# Tuning a nanobody against a Streptomyces deaminase

The target is the cytidine and deoxycytidylate deaminase zinc-binding region from Streptomyces.

Target sequence: MYAPDRAQDLRWIQRAIDLAALCPPAPGAYSVGAVIVGEDGTELASGYSRATGPREHAEEVALAQLPQDDPRLAGATIYSSLEPCSQRSASRTPCARRILEAGIPRVVIAWREPSLFVDDCVGYEQLVEAGVVVVELPDRVSFVVATIMEGVAMSDSDRSQRVDALLNGLPEALPSPQVRAKLRLAAGLTQQDVADAVGVKRVAVTRWELGQTSPRRPHRENYLRLLKGLADRFPEAAKADEGTPTPASDSRGSG

Starting nanobody, numbered sequentially rather than by an antibody scheme: EVQLVESGGGLVQPGGSLTLSCAASGSTSIFARMAWYRQAPGKKRELVAGIYIKGFTTYMDSVKGRFTISRDNAKNSVYLQMNSLRAEDTAVYYCTAREVDNPRGSFYTYWGQGTLVTVSS

Here is the predicted structure of the unmutated complex.
């Protein structure tokens, strides 16, 4: 049995983050670093996005340096600055699947991939369901975000927009469905008013306020900004979870 | 204590078939991964095939289409069906089983003693 302590995991994840800084710029692509470490604590291989080709991911660059059947991989840990991908173009194997094929028992990640850049981020879940040990070390998320943004080759305006979207996608919970409705009613707004402001059909807002569906990108950001503004103006309506009585409303747009 | 016991090895002619079996004893848990490795004389040990708890399988390139790995979780057993055997498949075959400790972020791999497969005319 080999189980690196937290200090070793932090040291190796930082190496993976530092490797991400070497990635060639590419429009709309993540800059990721990866390191494969043996059971004895030695570096077996390392890689970074696009090191050997314009579409190569860090994990596959690192794995390509070793035979797939290398017996040392059975005791290895792979460190990646970002969650291994679960989807790629039809001609390329996802990195989560490459890790399974290699028989690597342990994966350490700095950042579980945000949904804003990949709509179907299931690499973590695929690895866990297969029985791979997955350790998250979120202590370094700010460094990962900065490195990812430095590696994106796009206009200054596009880059600023993507940084804003990434930061807004970090965990900030929407108010509960009950609070969403209470805030709207406190403001005297109809569900149609909210739908128009957010850019959705009224039925979507109805379902959001009933908790039947959740807002998704790109509408989630606009809805969150609206609800935060309403919470600032109607703080009593924001308190549904504390047992505080709902304030009386002098107008409403019920649907 | 977990123990892995391989069986089914032996002498077979080229083009023949063998089924390797490996039974685990002393475990109360289902293994996250079971796999077969082999080591030919003068060569490094290599991964032949692996199977995960939910049935995802992997194979080295030279055995794809000829070998099939399977597992029976109720019997704590893993099997390797080897068809169209070639001289280069001659090796000692080792069964492995991986146990995981998710709360501690750790794992342990058990190894069998090996079973010899000889492909010779």
């Amino acid at each position: 049995m080999y189980a690196p302590d937290r200090a070793q995991d932090l040291r190796w994840i930082q190496r993976a983050i530092d490797l991400a800084a070497l990635c060639p710029p590419a429009p709309g692509a993540y800059s990721v670093g990866a390191v494969i470490v043996g059971e004895d604590g030695t570096e077996l291989a390392s890689g970074y996005s696009r090191a050997t080709g314009p579409r190569e991911h860090a994990e596959e660059v690192a794995l390509a340096q070793l035979p797939q059947d290398d017996p040392r991989l059975a005791g290895a840990t792979i460190y990646s600055s970002l969650e291994p991908c679960s989807q790629r173009s039809a001609s390329r194997t996802p990195c989560a699947r490459r890790i399974l094929e290699a028989g690597i028992p342990r994966v350490v990640i700095a950042w579980r991939e945000p949904s804003l850049f990949v709509d179907d981020c299931v690499g973590y879940e695929q690895l866990v369901e297969a029985g791979v040990v997955v350790v998250e070390l979120p202590d370094r998320v700010s460094f990962v975000v900065a490195t990812i943004m430095e590696g994106v080759a796009m206009s200054d305006s596009d880059r600023s927009q993507r940084v804003d979207a990434l930061l807004n996608g970090l965990p900030e919970a929407l108010p509960s469905p009950q609070v969403r409705a209470k805030l709207r009613l406190a403001a005297g707004l109809t569900q149609q008013d909210v739908a128009d402001a957010v850019g959705v059909k009224r039925v979507a807002v109805t379902r959001w306020e009933l908790g039947q569906t959740s807002p998704r990108r790109p509408h989630r950001e606009n809805y969150l900004r609206l609800l935060k503004g309403l919470a600032d103006r109607f703080p009593e309506a924001a308190k549904a979870d504390e047992g505080t009585p709902t304030p009386a409303s002098d107008s409403r747009g019920s649907g | 204590e977990v123990q892995l016991v391989e069986s089914g090895g032996g002498l077979v002619q080229p083009g023949g078939s063998l089924t390797l079996s490996c039974a685990a004893s002393g475990s109360t848990s289902i293994f996250a991964r079971m796999a077969w490795y082999r080591q030919a004389p003068g060569k490094k040990r290599e991964l032949v095939a692996g199977i995960y708890i939910k049935g995802f399988t992997t194979y080295m390139d030279s055995v794809k289409g000829r070998f099939t790995i399977s597992r029976d979780n109720a019997k704590n057993s893993v099997y390797l069906q080897m068809n169209s055997l070639r001289a280069e498949d001659t090796a000692v075959y080792y069964c492995t089983a991986r146990e995981v400790d998710n709360p501690r972020g750790s794992f342990y791999t058990y190894w069998g003693q090996g079973t010899l497969v000889t492909v010779s005319s």

All structures and binding outcomes here are computer predictions, not measurements.

## 1. G105E

In the binder's CDR3 loop, the backbone of G105 hydrogen-bonds to target R106. What happens when G105E adds an acidic side chain?

Result: Predicted affinity is far lower, and the starting design remains the baseline. No reliable bound structure emerges. In this version of the loop, glycine's small size or flexibility may matter.

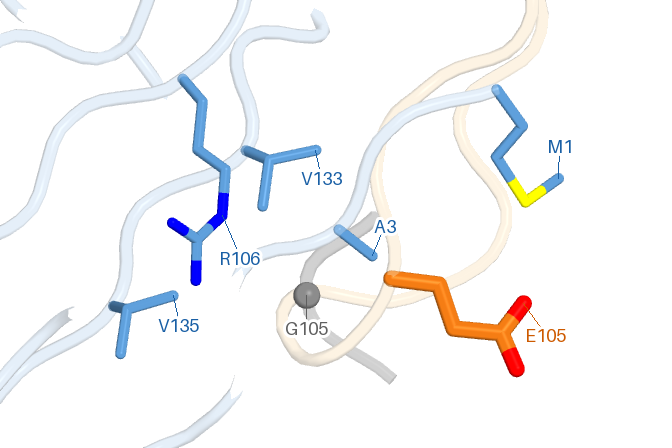
G105E overlaid on the baseline pose near target R106, V133 and V135, with the old residue gray, the new one orange and target residues blue. Here and below, any dashes link polar atoms that lie close in one sampled model; a bond that most other predictions lack is treated as absent in the text.

## 2. R98T/V100L/G105E/F107L

Binder R98 hydrogen-bonds to the backbone of target G103, binder V100 touches target V133, and binder F107 lies against target G75, P105 and R106. How does G105E fare alongside R98T/V100L/F107L?

Result: The combination is predicted to be severely damaging and is dropped. The binder cannot be placed with confidence, and because G105E is harmful alone, the other substitutions cannot be judged individually.

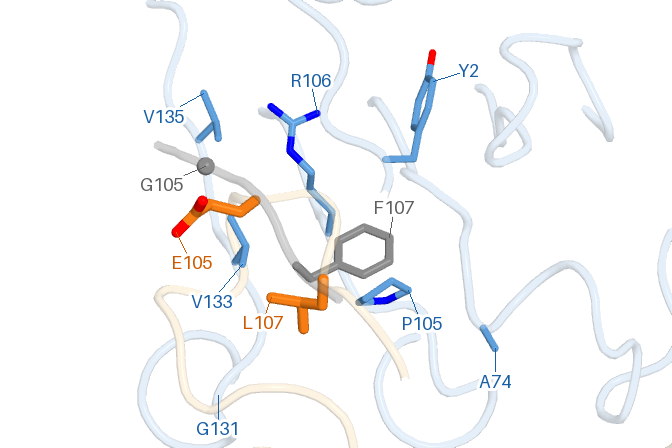
G105E and F107L overlaid on the baseline pose near target Y2, P105, R106 and V133.

## 3. R98V

Besides bonding to target G103, binder R98 rests against target P105. Can the short, nonpolar side chain of R98V take its place?

Result: This variant has far lower predicted affinity and no dependable pose, so R98 stays. Valine lacks arginine's reach and side-chain hydrogen-bond donors, which probably anchor CDR3 to the target backbone.

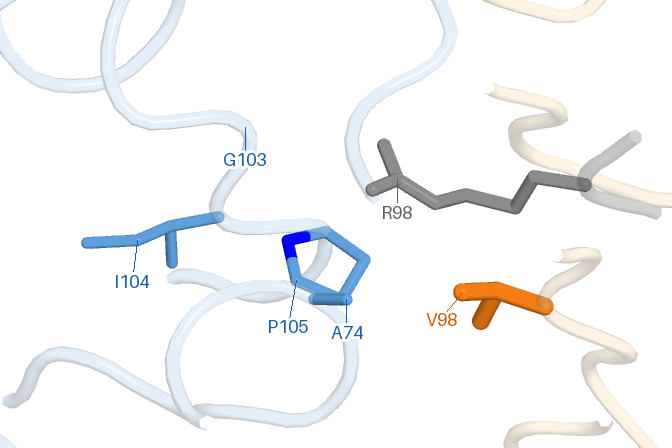
R98V beside target A74, G103, I104 and P105.

## 4. V100T

Binder V100 makes a nonpolar contact with target V133. What follows when V100T keeps the branched shape but swaps a methyl for a hydroxyl?

Result: The swap is predicted to be highly damaging, and the baseline stands. The bound arrangement is uncertain, but a hydroxyl may be costly against a valine, whose side chain cannot hydrogen-bond.

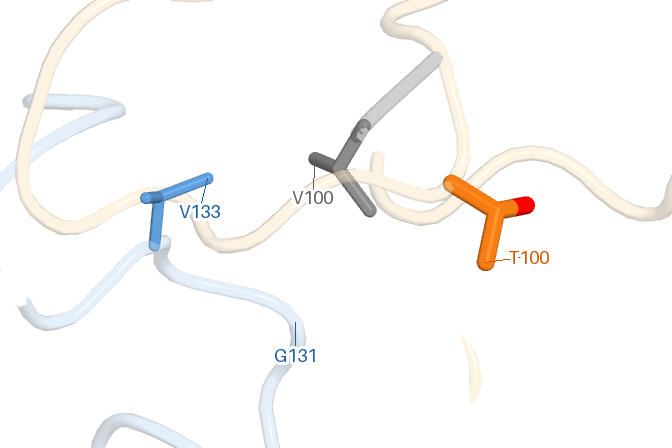
V100T overlaid on the baseline pose near target G131 and V133.

## 5. G105D

Binder G105 meets target R106 through its backbone. Does G105D, with an acid shorter than glutamate, suit this spot?

Result: Predicted affinity is much lower, so glycine stays. No convincing complex forms in the prediction. The shared outcome of both acids suggests that the starting loop cannot position either usefully.

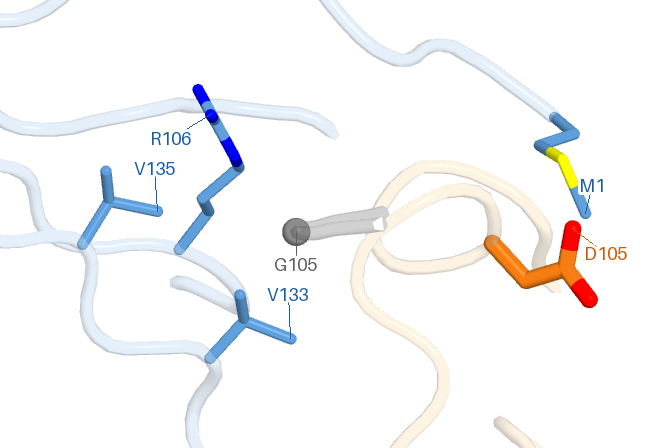
G105D overlaid on the baseline pose near target M1, R106, V133 and V135.

## 6. Y52F

In CDR2, binder Y52 touches target L100 and A130 and hydrogen-bonds to the backbone of that leucine. What does Y52F do by removing only the hydroxyl?

Result: The substitution is predicted to be very damaging and is discarded. There is no trustworthy pose to inspect, but since the ring remains, the lost hydrogen bond is the likely cause.

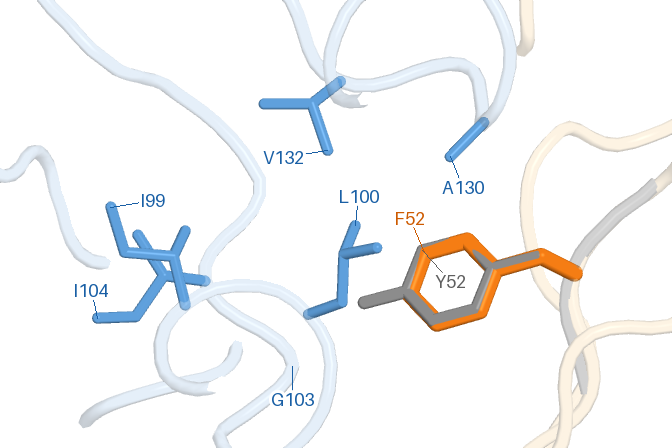
Y52F overlaid on the baseline pose near target I99, L100 and A130.

## 7. F56L/N102Q/P103E/G105E

Binder F56, in CDR2, leans on target R97 and L100. In CDR3, N102 grazes target V132 and V133, P103 has no lasting contact, and G105 bonds to target R106. What does F56L/N102Q/P103E/G105E bring?

Result: Predicted affinity is far higher, and this variant becomes the baseline. Binder L56 keeps the old contacts. Binder Q102 hydrogen-bonds to the backbone of target V132 and V134 and touches target R216, while binder E103 meets target A204.

Binder E105 retains the backbone bond, forms a salt bridge with target R6, contacts target V135 and T213, and hydrogen-bonds to the backbone of target S214, despite the like charge of target D9 nearby. Since G105E alone is harmful, its companions may reshape the loop so that glutamate reaches these partners. No single substitution can take the credit.

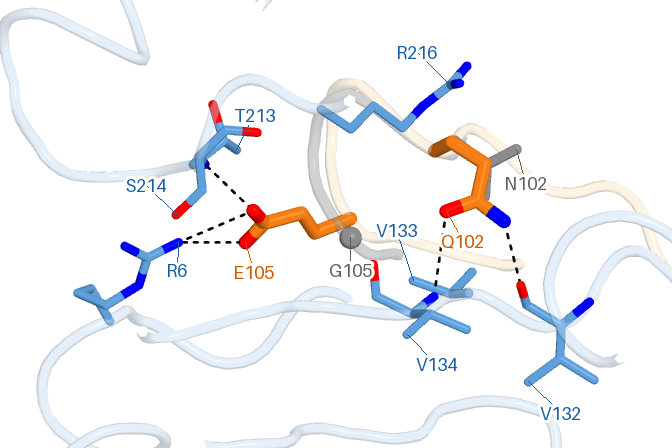
G105E and N102Q near target R6, V132, V134, S214 and R216, with the old binder overlaid on the new pose.

## 8. E105G

Binder E105 now engages target R6, R106, V135, T213 and S214. What if E105G restores the original glycine?

Result: The reversal is predicted to be damaging, so E105 is kept. Only the backbone bond to target R106 survives at this position, and binder Q102 loses its bond to target V132 and contact with target R216. In this loop, glutamate appears both to grip the target and to steady its neighbours.

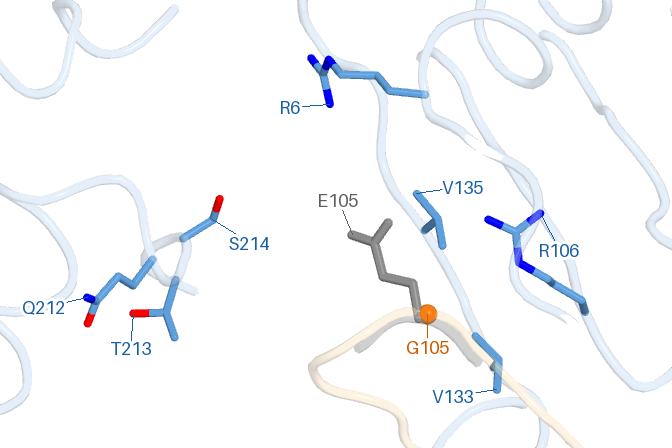
E105G among target R6, R106, V135, T213 and S214.

## 9. L56I/V100T/E105G/S106T

Binder L56 touches target R97 and L100, binder V100 touches target G131 and V133, and binder S106 touches target M1. How does L56I/V100T/E105G/S106T, which also replaces the partner of target R6, compare?

Result: Predicted affinity is lower, and the baseline holds. Binder T106 spreads over target M1, Y2 and A3, and binder T57 gains a backbone bond to target R97. However, binder I56 makes only faint contact, binder T100 loses target G131, and the salt bridge disappears. E105G alone could account for the decline.

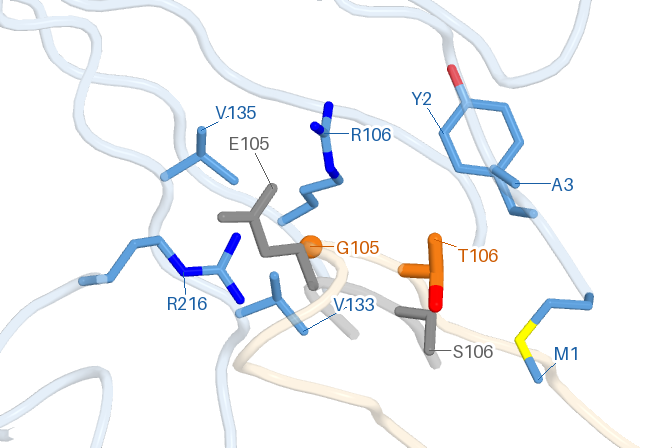
E105G and S106T near target M1, Y2, A3 and R106.

## 10. R104Y

Binder R104, in CDR3, lies against target R207, bringing positive charges together. What does the neutral ring of R104Y change?

Result: The substitution is predicted to be tolerated, with no clear gain, so R104 stays. Tyrosine contacts target V203 and R207. The charge repulsion presumably costs little, or its relief is offset elsewhere.

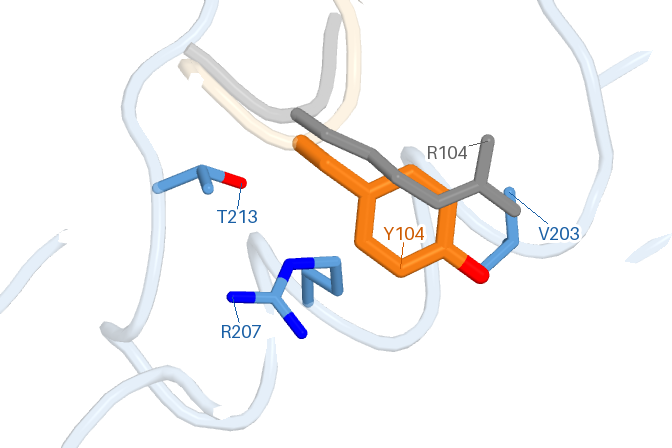
R104Y beside target V203, R207 and T213.

## 11. E105S

Binder E105 pairs with target R6 and bonds to target S214. Can the small polar side chain of E105S serve here?

Result: With serine, predicted affinity is lower, and glutamate remains. Like glycine, serine keeps only the backbone bond to target R106. Binder Q102 and R104 also lose contact with target R216 and R207, respectively. Glutamate's length and charge probably both matter.

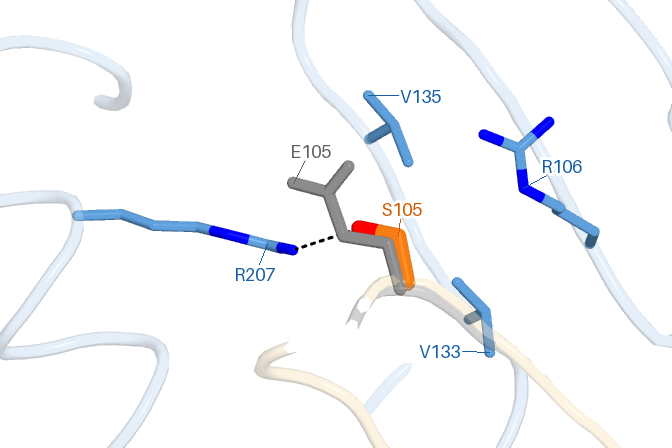
E105S near target R106, V135 and R207, with the old binder overlaid on the new pose.

## 12. F107A

Binder F107 nestles among target Y2, G75, P105 and R106, and shares a backbone hydrogen bond with that tyrosine. What happens when F107A removes the ring?

Result: The change is predicted to be strongly damaging and is not kept. Alanine merely brushes the target, the backbone bond is gone, and binder V100 and Q102 lose contacts too. The ring likely fills a hollow and braces CDR3.

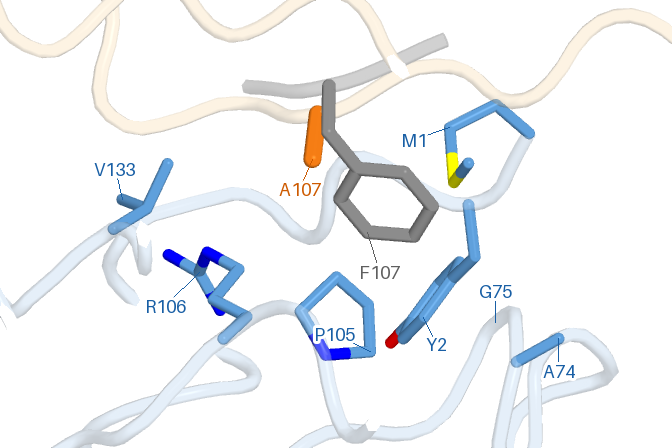
F107A among target Y2, G75, P105 and R106.

## 13. Y108R

Binder Y108, in CDR3, rests on target M1. How does Y108R, trading a ring for a flexible, positive side chain, fare?

Result: This variant is predicted to be advantageous and becomes the baseline. R108 still touches target M1, and binder E99 now does too. Arginine may help position that glutamate, though the contacts do not fully explain the gain.

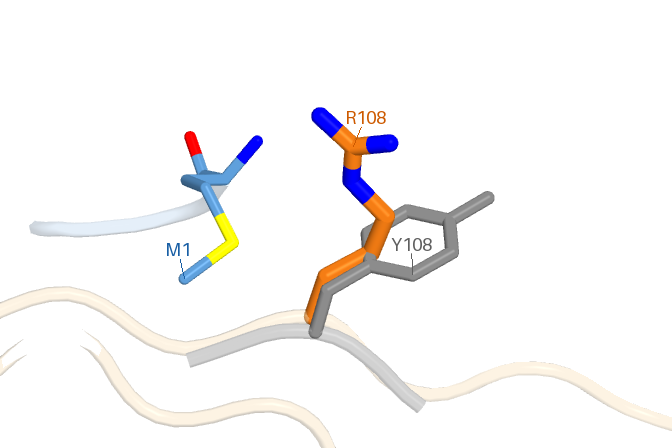
Y108R beside target M1.

## 14. Y52F/K54R/R98P/Q102D

Binder Y52, R98 and Q102 hydrogen-bond to the target backbone at L100, G103 and V132, respectively, while binder K54 in CDR2 touches target E129. What is the effect of Y52F/K54R/R98P/Q102D?

Result: Predicted affinity is far lower, with no credible pose, and the baseline is unchanged. Phenylalanine and proline cannot make the original side-chain bonds, a plausible cause given variants 3 and 6. The effects of K54R and Q102D cannot be separated out.

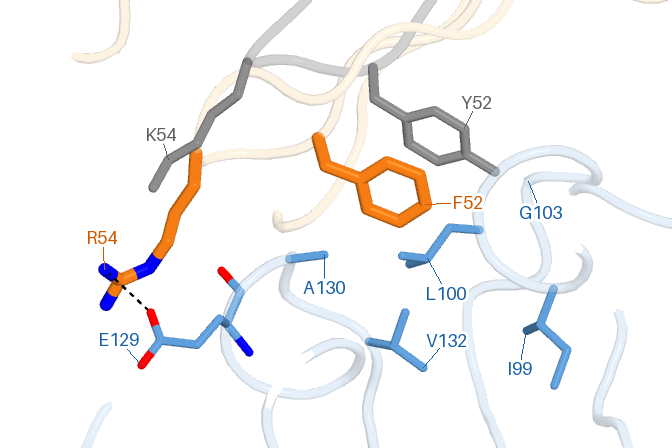
Y52F and K54R near target L100, E129 and A130.

## 15. R108E

Binder R108 sits against target M1. Does reversing its charge with R108E matter?

Result: The substitution is predicted to be damaging, so R108 stays. E108 keeps the contact and even hydrogen-bonds to the backbone of target M1, but binder E99 loses that methionine and binder Q102 loses target R216. Another negative charge may unsettle an already acidic loop.

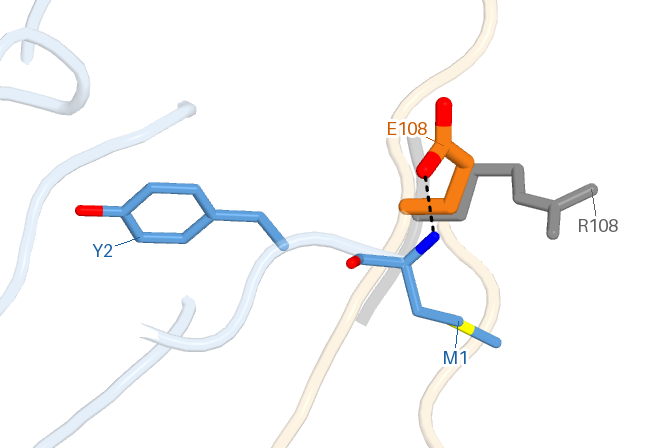
R108E beside target M1 and Y2.

## What the predictions favor

The best design is variant 13, carrying F56L/N102Q/P103E/G105E/Y108R, with a confidently modelled interface and far higher predicted affinity than the start.

Final sequence: EVQLVESGGGLVQPGGSLTLSCAASGSTSIFARMAWYRQAPGKKRELVAGIYIKGLTTYMDSVKGRFTISRDNAKNSVYLQMNSLRAEDTAVYYCTAREVDQERESFRTYWGQGTLVTVSS

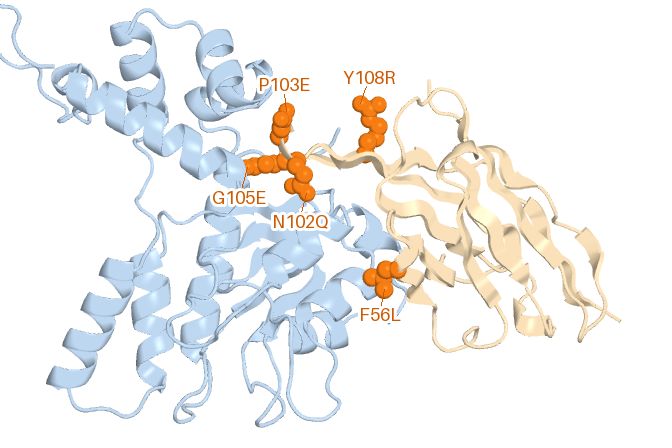
The final complex, with the target pale blue, the binder pale orange and side chains that differ from the start as orange spheres.

The predictions favor binder side chains that hydrogen-bond to the target's backbone, notably tyrosine at 52 and arginine at 98. They also favor nonpolar valine at 100 against target V133, and a large ring at 107 against target G75, P105 and R106.

At binder position 105, glutamate reaching target R6 is preferred over glycine or serine, but its benefit appears only in the company of F56L/N102Q/P103E. Arginine is favored over tyrosine or glutamate at 108, while 104 accepts arginine or tyrosine.

The predictions argue against removing the hydrogen-bond donors at 52 and 98, making 100 polar, shrinking 107 to alanine, or placing an acid at 105 in the otherwise unchanged starting loop.